# Fitting a minibinder to a DUF3331 protein

An exposed strand offers backbone hydrogen bonds, but water satisfies those groups too. A binder must repay the cost of displacing that water while accommodating the charged and nonpolar side chains nearby. This is the problem posed by the target, a DUF3331 domain-containing protein from Burkholderiaceae, whose site combines a strand, a turn and a short helix.

Target sequence: MQTLAPAANGMRITILESSGDRLLVRWVESGKCHFGEQRWRLGIASRSGTCALSGQYIRRGQMVYRPAERPRPPNHTAMIAPEALAQRL

Starting minibinder, 94 residues: DRKKLEELIAAYKEGKISSEEFNRQLFEIQSSMARKGQRLVFGLATGGPWPRMLPVKAEDAKRAREALERLNRSNLSLEEKDREFEKLREEFEQ

Here is the predicted structure of the unmutated complex.
């Protein structure tokens, strides 16, 4: 089990698998939600924000992974920059 | 595909390619792997700052993930965990 959590948020995120445009993510956010395995998909950022894994800035229009679960999960606005995976590879 | 992925990561970490180019090539490699029934399972590099990746057949992905989780929970030193990770890599490349 590997986490890269911004410690200040009480959040632990683990990348479990990737394949094609898909990512399998373990997401533990104290007091909000817990996903042992959450499906994410590669897409386009609809707004600016920060990467949940690395904290780097994300521009609107940038390629990012986003949760692809239905119904819309509590962390539906979260984004992971694909290059953040290189920090963990 | 593994060698190509390792070279891409090294080039990115060395600053030789942009994030945009890294993302494009990563997607191409992962798409090629997916067409071959393969996935990347991320090595929980086990007490260290460095995850490692483990390319496996899709049918082996759960077993590989369970093996890596057991390794991560073990009391082995970081160096011992790295050695065990390499054994798992060899096993799953069969």

Each trial mutates the template, meaning the best design so far, and is judged against it. All structures and binding effects here come from computation rather than measurement. Mutations always refer to the binder.

## The strand pairing and the surrounding helices

Trial 1 considers R73E. Relative to the template, predicted affinity is neither raised nor lowered. Neither arginine nor glutamate at this position in the binder's third helix keeps contact with the target, which probably explains why reversing the charge matters so little. The mutation is not kept.

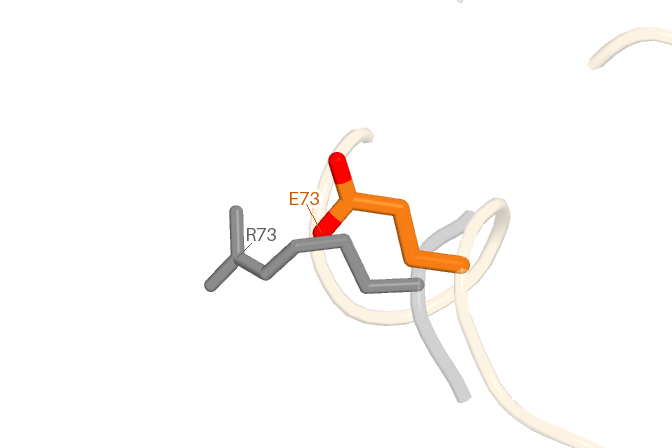
R73E, with no target residue near enough to draw; close-ups show the old side chain in gray, the new one in orange and target residues in blue. Throughout, dashed lines are the polar contacts of just the one model drawn; the discussion ignores those that don't recur across predictions.

In trial 2, the predicted binding outcome for L40F is a loss. Binder Leu40, in the first strand, makes a backbone hydrogen bond with target Ser18, and phenylalanine preserves it. Elsewhere, binder Ile9 and Pro51 gain contacts with target Ala86 and Leu89, respectively, while binder Phe27 loses target Gly20. The larger ring may disturb the surrounding fit, and leucine stays.

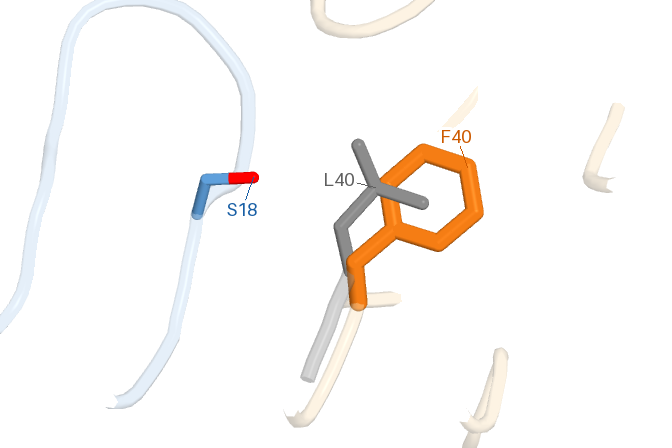
L40F beside target Ser18.

Trial 3, I9L, registers as making no apparent difference to predicted affinity. In the binder's first helix, Ile9 only grazes target Ala86, whereas leucine rests against both Ala86 and Leu89. The added nonpolar contact brings no clear benefit, so the template stands.

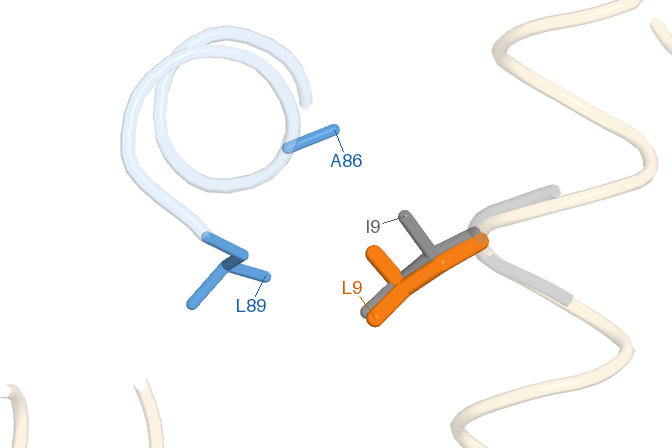
I9L with target Ala86 and Leu89.

Trial 4 combines I9V and L40H. Predicted affinity is sharply lowered. The variant has no reliable modelled placement, so its contacts cannot be read. Valine shortens a side chain near target Ala86, and histidine puts a polar ring at the pairing with target Ser18. Either could contribute, and both are dropped.

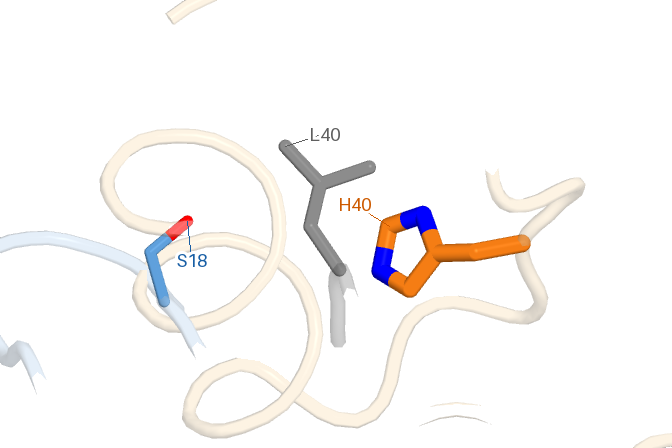
L40H near target Ser18, with the variant laid onto the earlier design's pose.

For A34P with L40F, trial 5, the computed outcome is a large loss. Binder Ala34, in the second helix, lies at the edge of target Ser19 and Gly20, but the variant cannot be placed with confidence. Since L40F alone costs less, proline appears to add harm, plausibly by distorting the helix. Neither mutation is kept.

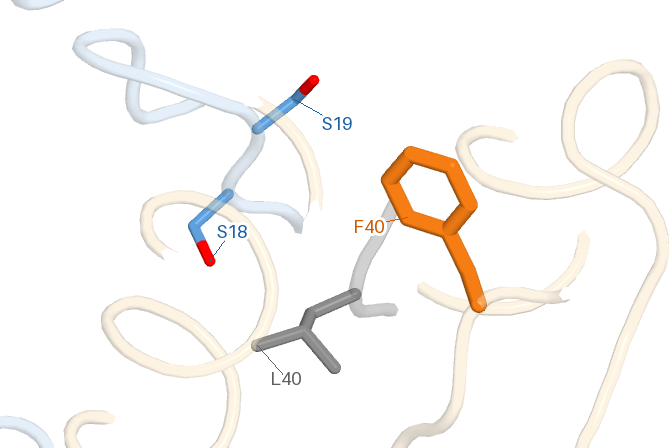
L40F near target Ser18 and Ser19, with the variant laid onto the earlier design's pose.

Trial 6, A61G with N72S, appears neutral for predicted affinity. Both sit in the binder's third helix. Position 61 skims target Glu17 before and after, and position 72 has no lasting partner in either form. Binder Arg65 gains packing against target Glu17 without evident benefit, and the template is unchanged.

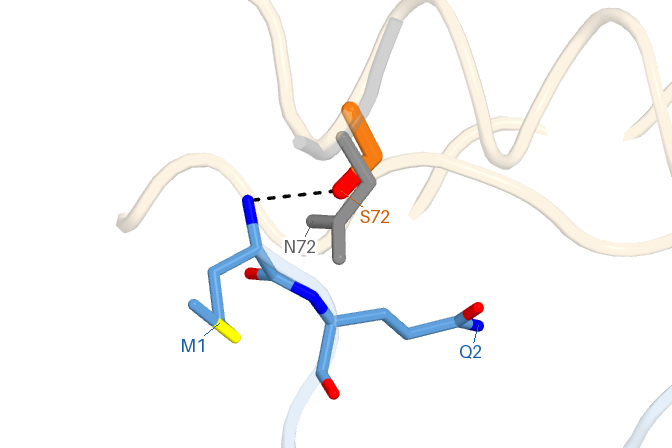
N72S with target Met1 and Gln2.

Consider S31A in trial 7. Predicted affinity is lowered. Serine and alanine at this second-helix position both make only marginal contact with target Gly20, and binder Pro51 gains a contact with target Leu89. These contacts do not explain the loss. Serine stays.

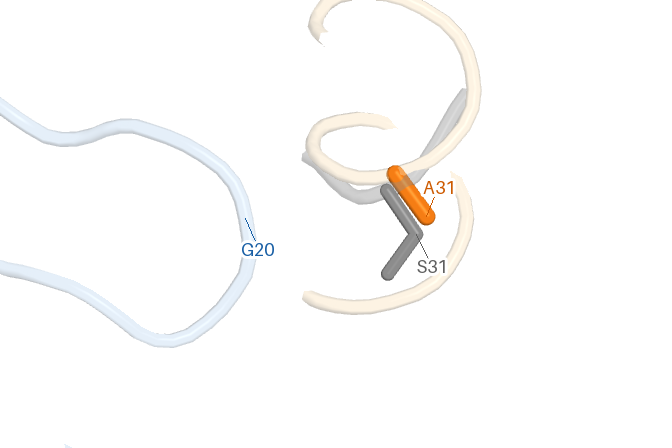
S31A beside target Gly20.

## The binder's loops and the target's strand and turn

The predicted outcome for P51G with P55I, trial 8, is a gain. Binder Pro51, in a loop, leans on target Arg88, a contact that glycine gives up. Position 55, in the binder's second strand, has no persistent target contact with either side chain, and binder Val41 loses its packing against target Glu17.

These changes do not account for the improvement. Proline restricts the backbone and lacks an amide hydrogen, so replacing it might relax the loop or regularize the strand, but neither mutation can be credited alone. Both enter the template.

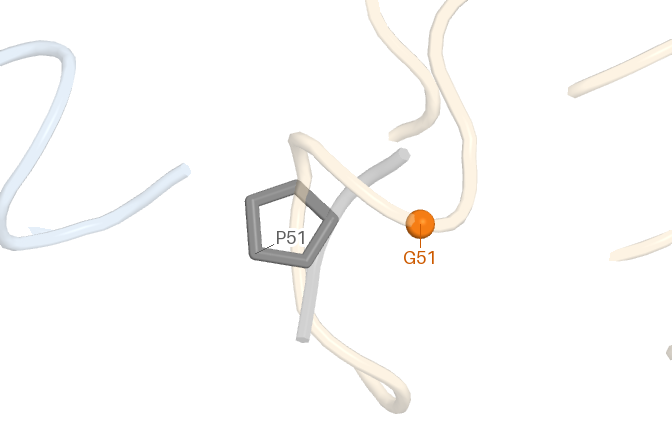
P51G, with the old binder laid onto the new pose and no target residue near enough to draw.

Trial 9, L40E, registers a large predicted affinity loss. In the template, binder Leu40 both pairs with the backbone of target Ser18 and lies against that residue. With glutamate, no dependable arrangement emerges. A likely reason is the cost of taking a charge out of water at the strand pairing. The mutation is discarded.

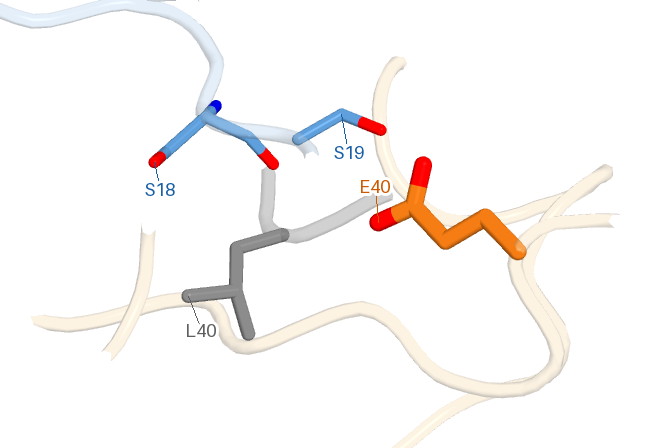
L40E near target Ser18 and Ser19, with the variant laid onto the earlier design's pose.

Trial 10 considers Q30E with A45L. Predicted affinity falls. Binder Gln30, in the second helix, hydrogen bonds to target Ser18, Tyr65 and Gly20. Glutamate bonds to target Ser18 and the backbone of Ser19 and Gly20, but loses Tyr65. At binder loop position 45, a faint contact shifts from target Met1 and Gln2 to Leu4, and binder Asn23 loses target Met63. Exchanging an amide for a charged group that cannot donate hydrogen bonds may be costly, although the mutations are not tested separately. Neither is retained.

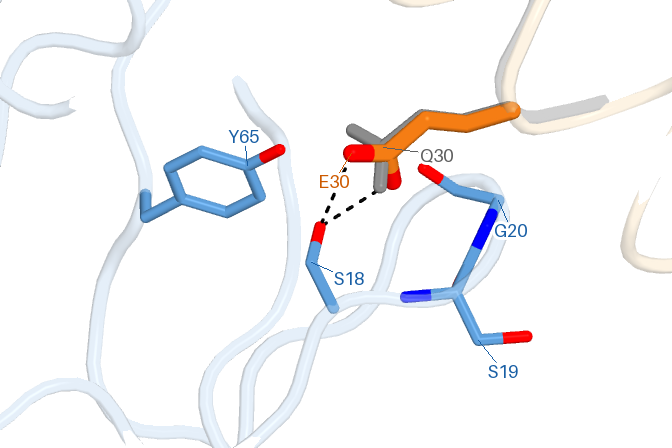
Q30E with target Ser18, Ser19, Gly20 and Tyr65.

In trial 11, the modelled binding outcome for F42D is a loss. Binder Phe42, in the first strand, lies across target Ile15, Leu16, Glu17 and Ser18 and reaches Leu89. Aspartate keeps the backbone hydrogen bond to target Leu16 but none of this packing, suggesting that the ring supplies much that strand pairing cannot. Phenylalanine stays.

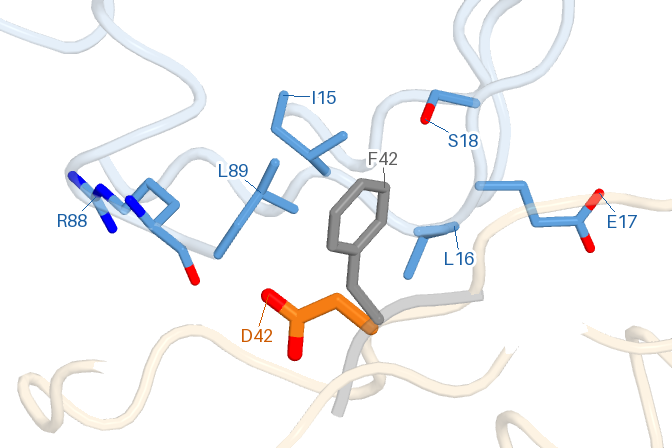
F42D with target Ile15, Leu16, Glu17, Ser18, Arg88 and Leu89.

Trial 12, A45I, seems to leave predicted affinity where it is. In the binder's loop, alanine only brushes target Met1 and Gln2, while isoleucine meets target Thr14 and hydrogen bonds through its backbone to target Arg88. Such peripheral contacts may be too exposed to add much, and the mutation is not adopted.

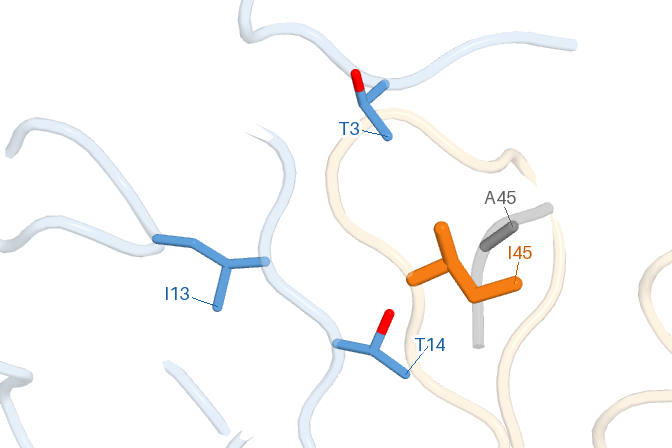
A45I with target Thr3, Ile13 and Thr14, with the old binder laid onto the new pose.

Trial 13 returns to L40F, now on the template carrying P51G and P55I. Predicted affinity is again lowered. Both side chains keep the backbone bond and packing with target Ser18, but binder Lys13 loses its hydrogen bond to the backbone of target Leu89, and binder Asn23 loses target Met63. Extra bulk here again seems to unsettle contacts elsewhere, so leucine remains.

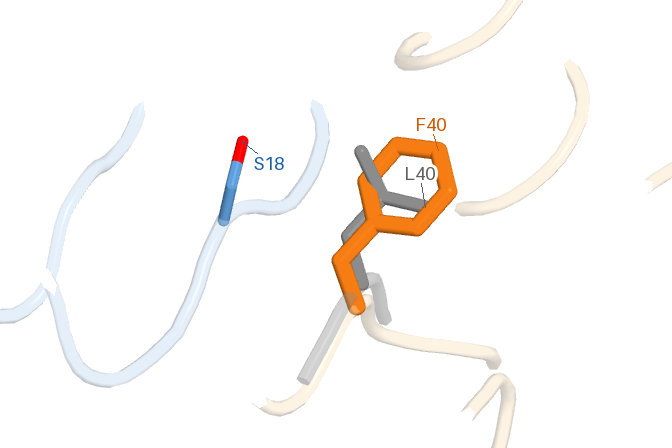
L40F next to target Ser18.

For trial 14, F42L with K62H, the computed outcome is a severe loss. Leucine replaces the ring that spans the target's strand, while histidine replaces a third-helix lysine lying loosely beside target Glu17. No trustworthy complex results. Reduced packing would be consistent with trial 11, but losing a positive charge near the glutamate may also matter. Both mutations are dropped.

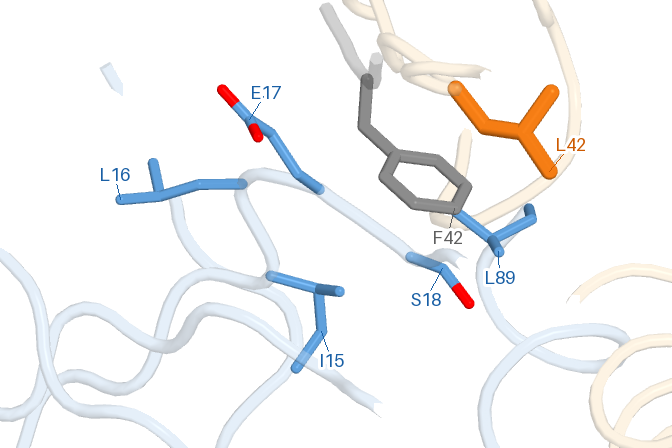
F42L near target Ile15 through Ser18 and Leu89, with the variant laid onto the earlier design's pose.

## The target's helix and the interface rim

Trial 15, Y12N, signals a predicted affinity loss. Binder Tyr12, in the first helix, covers target Glu83 and Ala86. Asparagine scarcely reaches Ala86, and binder Ser19 also loses contact with target Glu83. The short amide probably cannot replace the ring's broad surface, and tyrosine is retained.

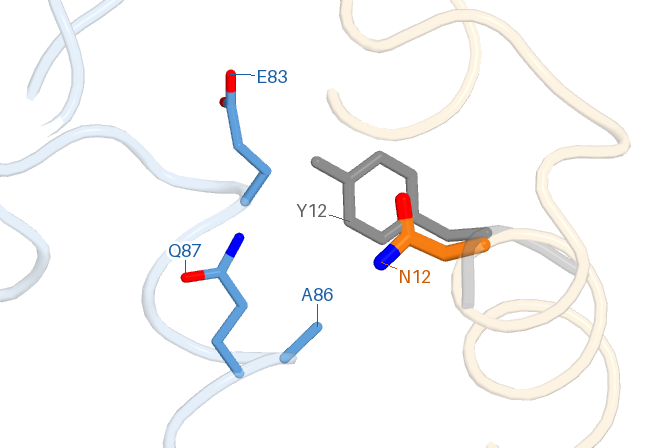
Y12N with target Glu83, Ala86 and Gln87.

Consider L26F in trial 16. Relative to the template, predicted affinity is raised. Binder Leu26, in the second helix, makes only glancing contact with target Pro82, whereas phenylalanine settles against target Leu85. Binder Gln30 gains packing with target Ser18 and Ser19 and a hydrogen bond to the latter's backbone, though it loses target Tyr65, and binder Asn23 loses target Met63. The ring plausibly fills nonpolar space that leucine leaves open. L26F joins the template.

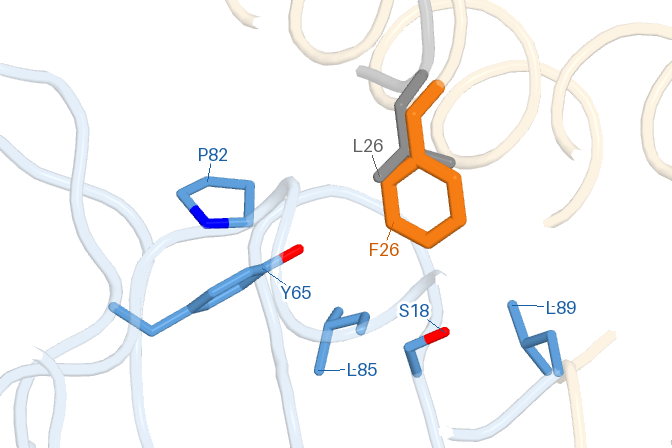
L26F with target Ser18, Tyr65, Pro82, Leu85 and Leu89.

In trial 17, the predicted outcome for T46I is a wash. Binder Thr46, in a loop, hardly meets target Thr3, and isoleucine finds no consistent partner. The position seems to contribute little either way, so threonine stays.

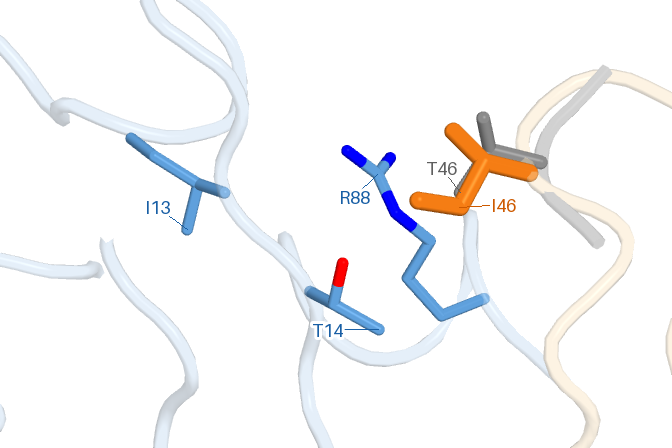
T46I with target Ile13, Thr14 and Arg88.

## The whole interface

The best design carries L26F, P51G and P55I. It is predicted to bind far better than the starting design, and its interface is modelled with confidence.

Final sequence: DRKKLEELIAAYKEGKISSEEFNRQFFEIQSSMARKGQRLVFGLATGGPWGRMLIVKAEDAKRAREALERLNRSNLSLEEKDREFEKLREEFEQ

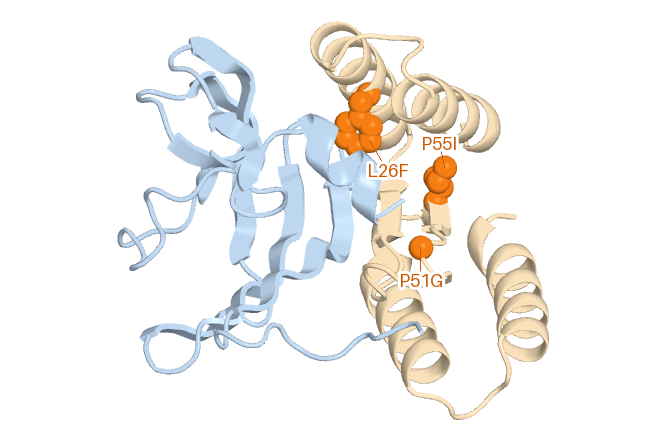
The final complex, with the target in pale blue, the binder in pale orange and side chains that differ from the start as orange spheres.

The predictions favor a binder strand that pairs with target Ser18 and Leu16 through positions 40 and 42. Leucine is preferred at 40, where phenylalanine is unfavorable and glutamate much more so. Phenylalanine suits 42, where it bridges the target's strand and its Leu85, Arg88 and Leu89. Against the target's helix, the predictions favor aromatic rings, with binder Tyr12 over target Glu83 and Ala86 and binder Phe26 on target Leu85.

Polar contacts surround this core. Binder Gln30 hydrogen bonds along target Ser18 to Gly20, and serine is preferred to alanine at binder position 31. Binder Asn23 bonds to target Glu83, binder Arg39 and Arg65 pair with target Glu17, and binder Glu69 pairs with target Arg26, although no trial mutates these binder residues.

Glycine at binder position 51 and isoleucine at 55 are favored over the prolines as a pair, while extra contact at 9 or 45 brings little. The changes to avoid, by these predictions, are negative charge at 40 or 42, extra bulk at 40, small polar replacements for the rings at 12 and 42, and probably proline at 34.